# Designing a minibinder for ribosomal protein S18 acetylase RimI

Target sequence: MITIRKSIASDIPILIDFQQKLALETEHVSLDPQILKKGLQALFDDPSKGFYNVVEESGIIIGCHMVTYEWSDWRNGMVLWLQSVYVMEAYRKKGIFKMMYDNILRIISEDDSLIGLRLYVDKTNERAMKVYQALGMNGDHYTVYEWMK

Starting binder sequence: GRLVRSPAMTLEEILARLEPEYREQLLESQRELRARPEQVGSGETIFILQNEDGDYVQVQADFDAATREFRDFVLIVRQ

Predicted starting complex, target first:
């Protein structure tokens, strides 16, 4: 049995574990757990920053993703950003990401102020890019540039 | 694929609309969540109901952790 729900503050320990695993697997970095805990608490304390959803199978959290926001003055509406996607290795290739994606599309379809969905993908991650393209996302429009303090 | 939503329904009403394999999954899943209200919390829950072919439908309902009840069931399908 698979369910999706918005995360609650008691989920923070498993979200920390998932984000540390995600960062190690995709960026080869170890996240500072004290900084990450504060960042997650700040997210739960201020819904304007975003939210997490968790995916459960039979009472066990097996995956998560974060949503953050971008205001579009051109469209007078909010773009959602899909971030921090993690699925436990044992549950990969079982359609869990598509279930999360379809749930986000549902959220957007139910709220006229929400106008679309964006995500970043590492330029070398051709497998993820093919997944996103198959879901109907367009990766040809922009390139992201960043400067980090 | 457009998502199509039903009106909000009672549990009895949505069970009558679901194929038997989906009914059993919904009943089992909502019972399991009702047993642990503090871990679930109040708010929206999405049930993923799968058939043998790997296709699925979504059922949305509102959970009230204080009463341990789901209400306002909505069937969501892709057309």

All structures and binding outcomes here are computed predictions, not measurements.

1. In which direction does changing binder Glu44 to Gln shift affinity relative to the reference, the best design so far? Prediction: Downward; affinity likely drops, so the starting design remains the reference. On the binder's second strand, Glu44 forms a salt bridge with target Arg106 but lies near the like-charged Glu110. Gln avoids that repulsion and hydrogen-bonds to Arg106, which apparently does not repay the lost charge pairing here.

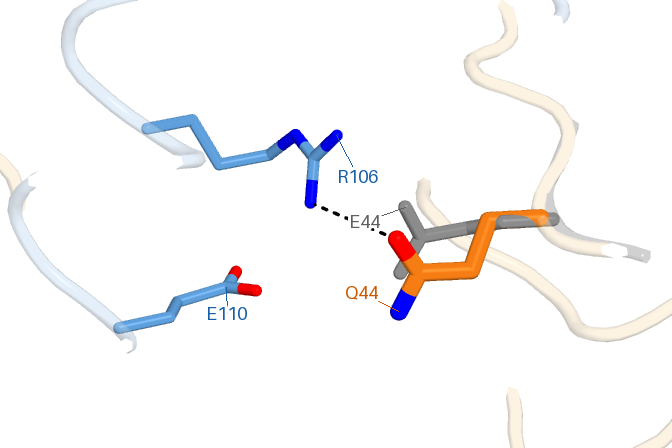
Glu44 to Gln near target Arg106 and Glu110, with the old side chain gray, the new one orange and target residues blue. Dashes in these pictures mark polar contacts in a single prediction; a bond that most other predictions lack is treated as absent in the text.

2. What is binder Phe47 to Ile likely to do to binding? Prediction: Likely diminish it. Phe47, on the second strand, rests against target Thr3, whereas Ile only grazes Thr3 and Ile2. Contacts shift elsewhere too, but the smaller side chain may simply lack the ring's reach.

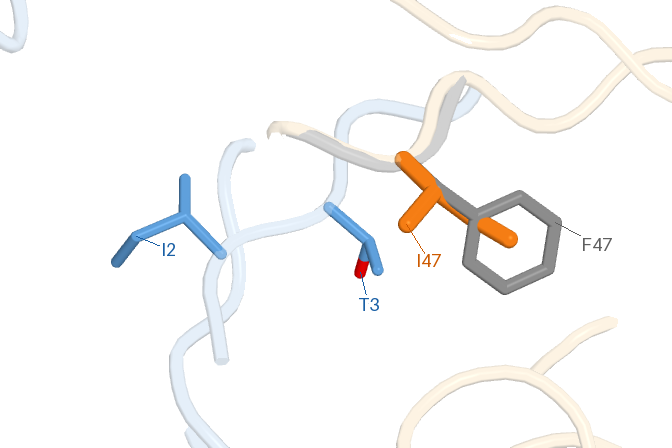
Phe47 to Ile beside target Ile2 and Thr3.

3. True or false: would the binder with Gln25 to Trp outperform the reference? Prediction: False; it would fall far behind. Both side chains, on the second helix, only brush target Met1. Binder Gln50 loses its packing against target Met99, but the contacts do not account for so large a drop.

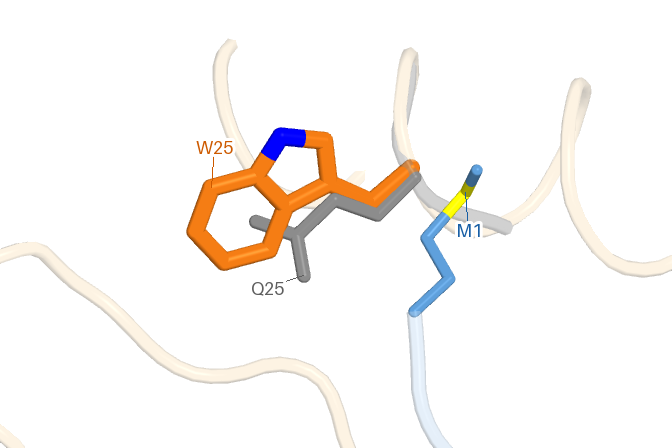
Gln25 to Trp near target Met1.

4. Up, down or flat: binding after binder Ile46 to Gln? Prediction: Down. This second-strand position keeps its backbone hydrogen bond to target Ile4, but its packing moves from target Arg106 to Ile4. Binder Glu44 also loses its salt bridge, although binder Gln58 gains a hydrogen bond to target Asn103. A polar amide probably suits this spot less than a compact hydrocarbon does.

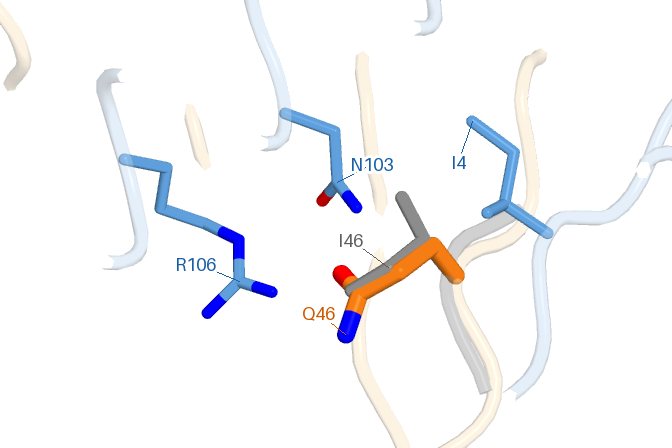
Ile46 to Gln among target Ile4, Asn103 and Arg106.

5. Which way does affinity move with binder Glu21 to Ile and Gln58 to Met together? Prediction: Upward, and both substitutions enter the reference. Position 21, on the second helix, has no lasting target contact before or after. On the third strand, Gln58 skims target Asp102, Asn103 and Arg106, while the flexible, nonpolar Met settles against Asp102. Binder Tyr56 also gains a hydrogen bond to the backbone of target Lys98. The closer fit may help, but neither substitution can be credited alone.

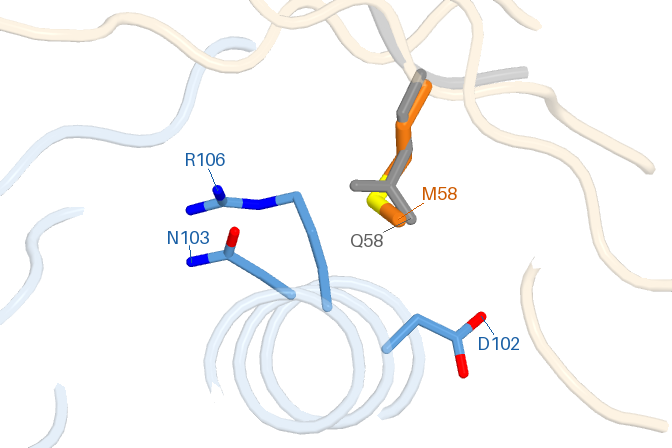
Gln58 to Met facing target Asp102, Asn103 and Arg106.

6. What is the likely effect of binder Ala66 to Glu on binding? Prediction: It likely enhances it, and Glu66 is carried forward. Neither residue at this loop position stays in touch with the target, so the contacts leave the gain unexplained.

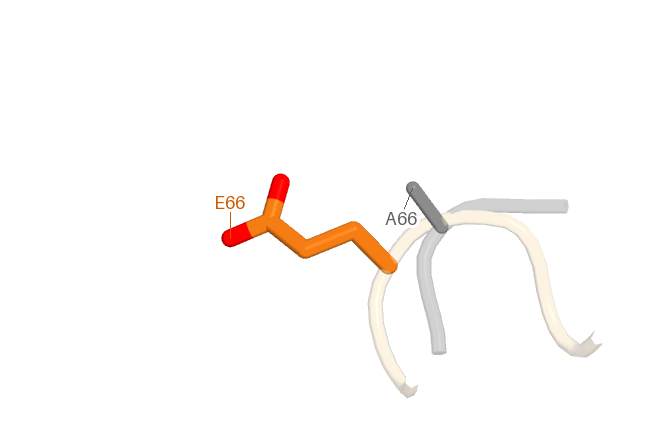
Ala66 to Glu, with no target residue near enough to draw.

7. True or false: would the binder with Thr45 to Ile beat the reference? Prediction: True, and it becomes the new reference. Both residues lie against target Thr3 from the second strand, while binder Ser29 loses contact with target Met1. Ile keeps the branched shape that suits a strand and replaces a hydroxyl with hydrocarbon, which may improve the packing.

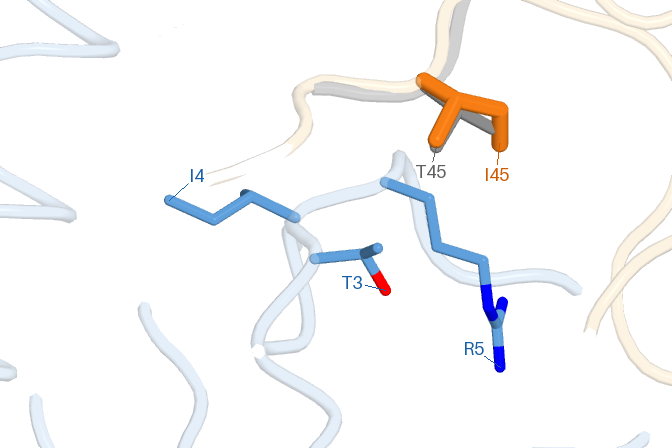
Thr45 to Ile alongside target Thr3, Ile4 and Arg5.

8. Up, down or flat: binding after binder Glu44 to Ile and Arg78 to Lys? Prediction: About flat, so neither is kept. Ile44 gives up both the salt bridge to target Arg106 and the repulsion from Glu110. On the fifth strand, Lys78 preserves the salt bridge to target Asp102 and adds packing there, still near the like-charged target Lys98. Gains and losses may cancel.

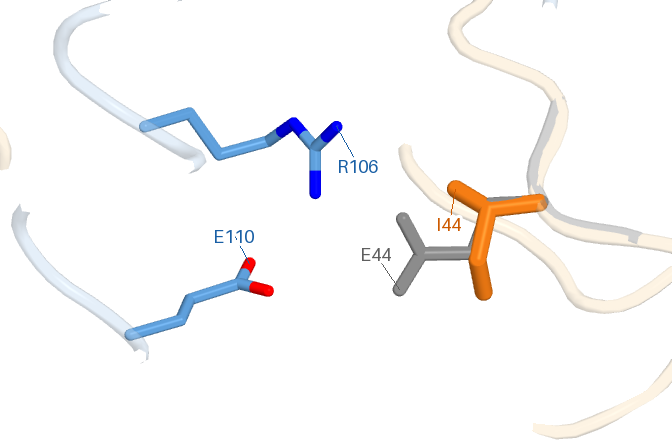
Glu44 to Ile near target Arg106 and Glu110.

9. In which direction does binder Glu38 to Met shift affinity? Prediction: Downward; affinity likely drops. This loop residue goes from grazing target Ile8 to having no stable contact. Among other shifts, neighboring Gln39 loses a backbone hydrogen bond with target Arg5, so the cost may come from unsettling the loop.

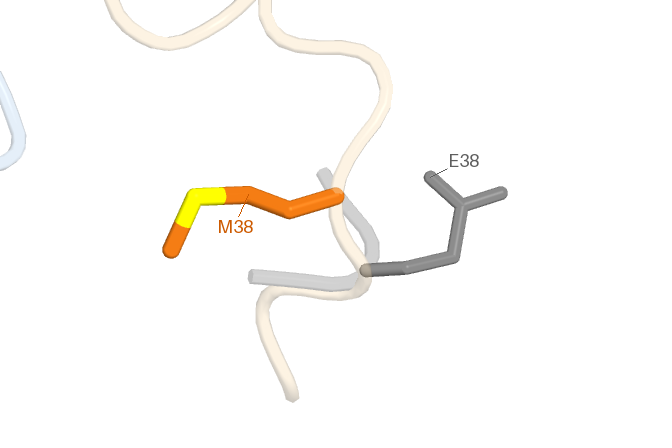
Glu38 to Met, with the old binder overlaid on the new pose and no target residue close enough to draw.

10. What is binder Gln60 to Tyr likely to do to binding? Prediction: Likely little or nothing, and Gln60 stays. From the third strand, Gln hydrogen-bonds to target Arg106, while Tyr lies against Arg106 and Glu110 and hydrogen-bonds to the latter. Binder Ile46 and Met58 gain contact with target Asn103, but Ile46 leaves Arg106. The exchange appears roughly even.

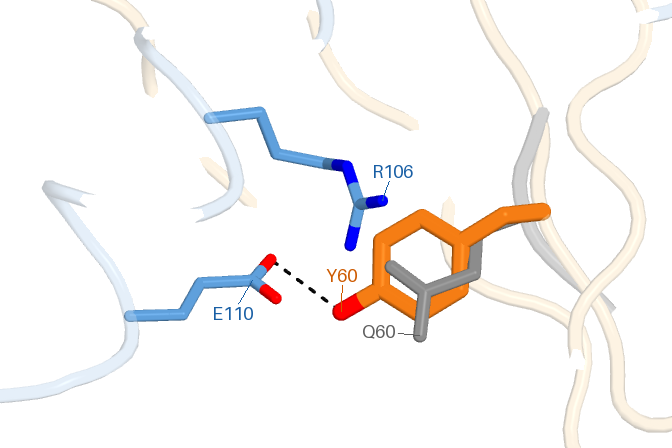
Gln60 to Tyr beside target Arg106 and Glu110.

11. True or false: would the binder with Glu28 to Tyr and Glu44 to Asn outperform the reference? Prediction: False; it would underperform. Position 28, on the second helix, contacts target Met1 either way. The short, neutral Asn44 loses the salt bridge to target Arg106. That loss echoes round 1, though either substitution could be responsible.

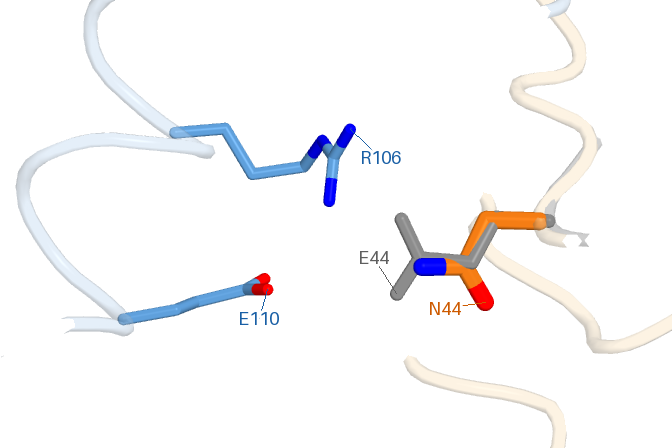
Glu44 to Asn near target Arg106 and Glu110.

12. Up, down or flat: binding after binder Gln50 to Leu? Prediction: Essentially flat, and the reference stands. On the second strand, Gln50 lightly touches target Ile2 and Met99, and Leu merely brushes Met99. Nonpolar character seems to add little at this spot.

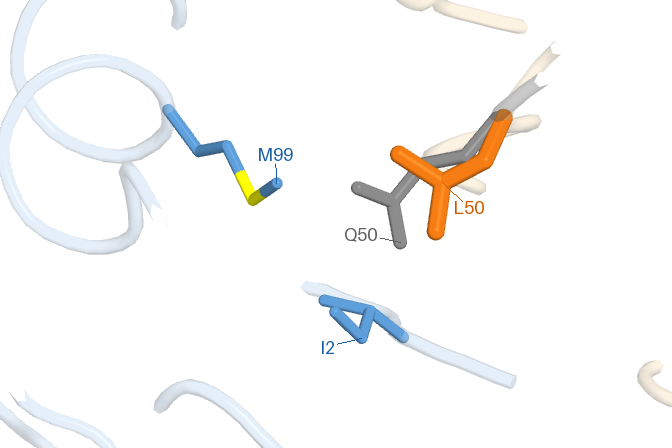
Gln50 to Leu near target Ile2 and Met99.

13. Which way does binder Gln50 to Phe shift affinity? Prediction: Neither way; affinity is likely about unchanged, and Gln50 stays. The larger ring does pack against target Ile2 and Met99, but binder Ile48 loses its packing with target Ile4. One nonpolar contact may simply be traded for another.

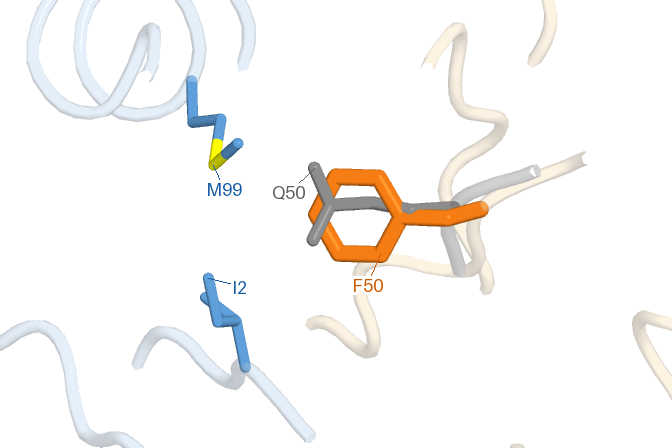
Gln50 to Phe near target Ile2 and Met99.

14. What is binder Glu32 to Tyr likely to do to binding? Prediction: Likely weaken it. On the second helix, Glu32 sits near the like-charged target Glu56. Tyr removes that repulsion, rests on target Ser58 and Gly59, and hydrogen-bonds to the Ser58 backbone. However, binder Arg36 loses its salt bridge to Glu56, which may outweigh those gains.

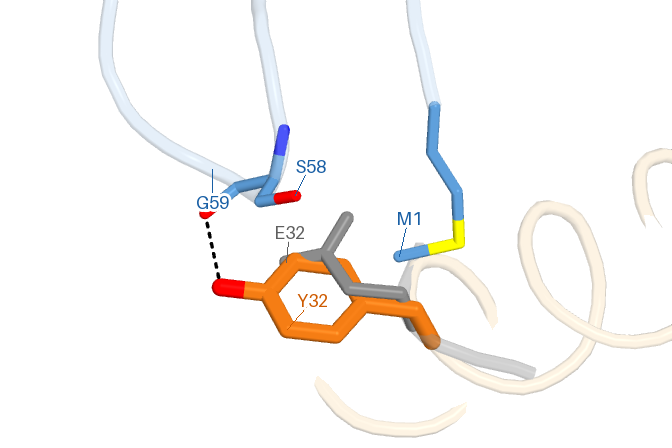
Glu32 to Tyr with target Met1, Ser58 and Gly59.

15. True or false: would the binder with Ile46 to Trp surpass the reference? Prediction: False; it would do far worse. Trp keeps the backbone hydrogen bond to target Ile4 and the packing against Ile4 and Arg106, and also reaches Asn103. No lost contact explains the drop, but the bulky ring may crowd the space between the target's strand and helix.

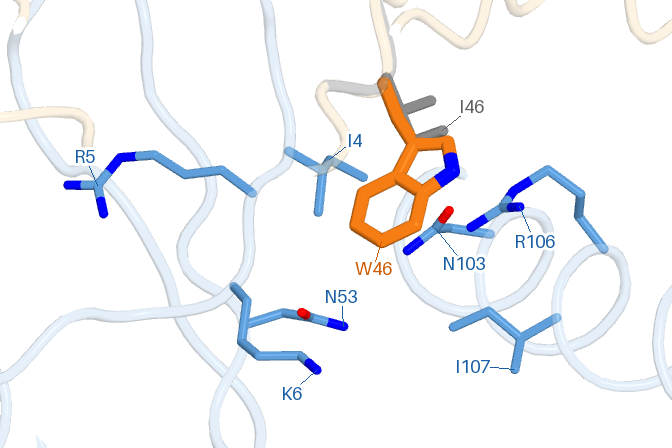
Ile46 to Trp among target residues including Ile4, Asn103, Arg106 and Ile107.

16. Up, down or flat: binding after binder Gln50 to Tyr and Tyr56 to Leu? Prediction: Sharply down. Tyr50 gains packing against target Met99. On the third strand, Tyr56 lies against Met99 and hydrogen-bonds to target Asp102 and the Lys98 backbone, all of which Leu forfeits. Binder Ile48 and Met58 also lose packing with target Ile4 and Asp102, respectively. Since position 50 tolerates Leu and Phe, Leu56 is the likelier cause, though it is not tested alone.

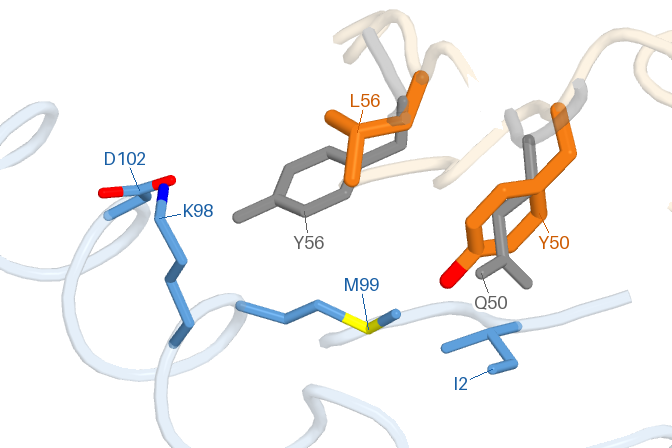
Tyr56 to Leu and Gln50 to Tyr with target Ile2, Lys98, Met99 and Asp102.

17. In which direction do binder Tyr56 to Phe and Ile76 to Leu shift affinity? Prediction: Downward; affinity likely falls. Phe56 lies against target Lys98, Met99 and Asp102 but has no hydroxyl to make Tyr's hydrogen bonds. Position 76, on the fifth strand, contacts target Arg106 either way. The missing hydroxyl is a plausible cause, although Leu76 may contribute.

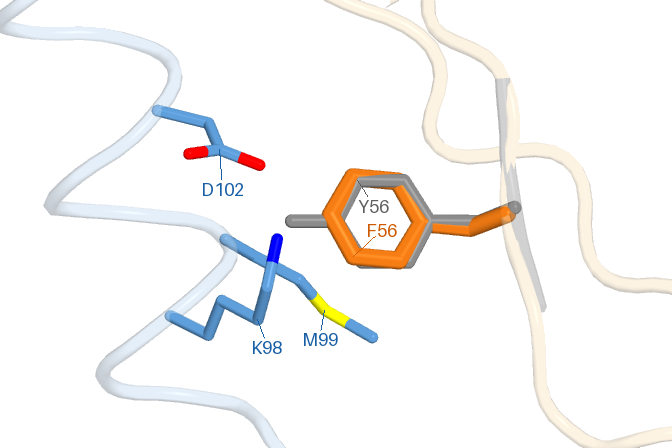
Tyr56 to Phe facing target Lys98, Met99 and Asp102.

18. What are binder Val40 to Ile and Gln60 to Phe likely to do to binding? Prediction: Likely diminish it. In a loop, Ile40 turns a glancing contact with target Arg5 into packing. Phe60 lies against target Arg106 and Glu110, and binder Ile46 leaves Arg106, much as in round 10. Unlike Gln or Tyr, Phe offers no side-chain hydrogen bond, which may matter, but the two substitutions cannot be separated.

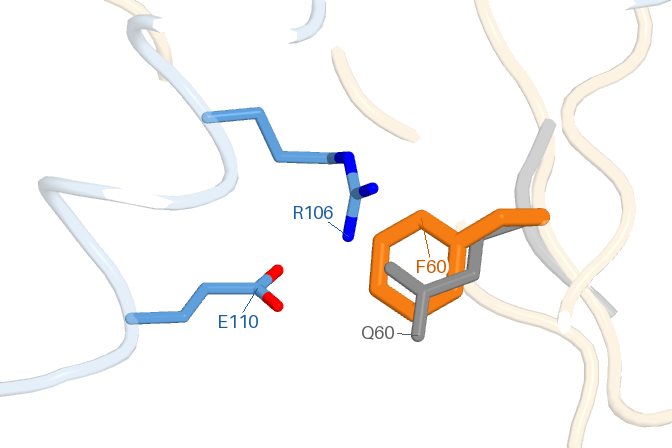
Gln60 to Phe beside target Arg106 and Glu110.

19. True or false: would the binder with Ile46 to Val outperform the reference? Prediction: False; the two would roughly tie, and Ile46 stays. Val retains the backbone hydrogen bond to target Ile4 and the contact with Arg106, while giving up packing against Ile4. A slightly smaller branched hydrocarbon appears sufficient.

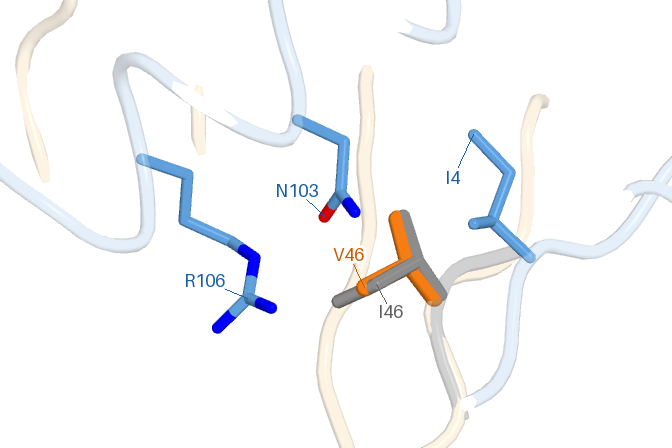
Ile46 to Val among target Ile4, Asn103 and Arg106.

The best design is the reference from round 7, carrying Glu21 to Ile, Thr45 to Ile, Gln58 to Met and Ala66 to Glu. It is predicted to bind far better than the start, and its interface is modelled with confidence.

Final binder sequence: GRLVRSPAMTLEEILARLEPIYREQLLESQRELRARPEQVGSGEIIFILQNEDGDYVMVQADFDAETREFRDFVLIVRQ

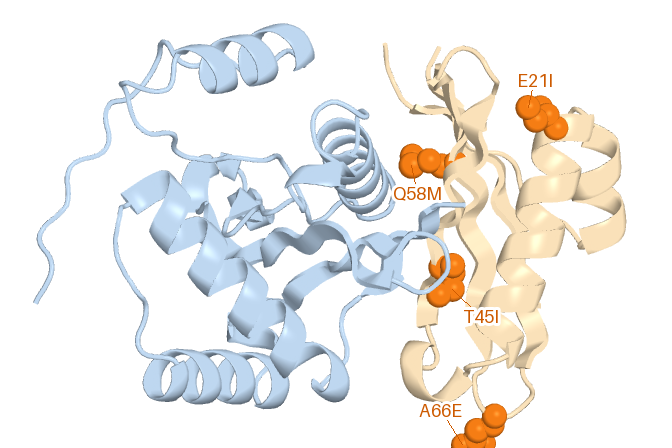
The final complex, with the target pale blue, the binder pale orange and side chains that differ from the start as orange spheres.

The predictions favor a binder strand that pairs with the target's, with backbone hydrogen bonds from binder Ile46 and Ile48 to target Ile4 and Ile2. Along that binder strand, they prefer Ile over Thr at 45, compact Ile or Val at 46, and Phe over Ile at 47. Leu or Phe at 50 brings no clear gain.

Facing the target helix, they favor Tyr at binder position 56 and a hydrogen-bonding side chain at 60, with Met at 58 accompanying Ile21, though these preferences rest on paired substitutions. Salt bridges join binder Arg5, Arg36, Glu44 and Arg78 to target Glu110, Glu56, Arg106 and Asp102, respectively. Away from the interface, binder Glu66 is favored for no evident reason.

In the binder, the predictions argue against Trp at 25 or 46, Gln at 44 or 46, and probably any loss of Tyr56's hydrogen bonds. They also disfavor Tyr32 and Met38, which come with lost polar contacts at binder Arg36 and Gln39.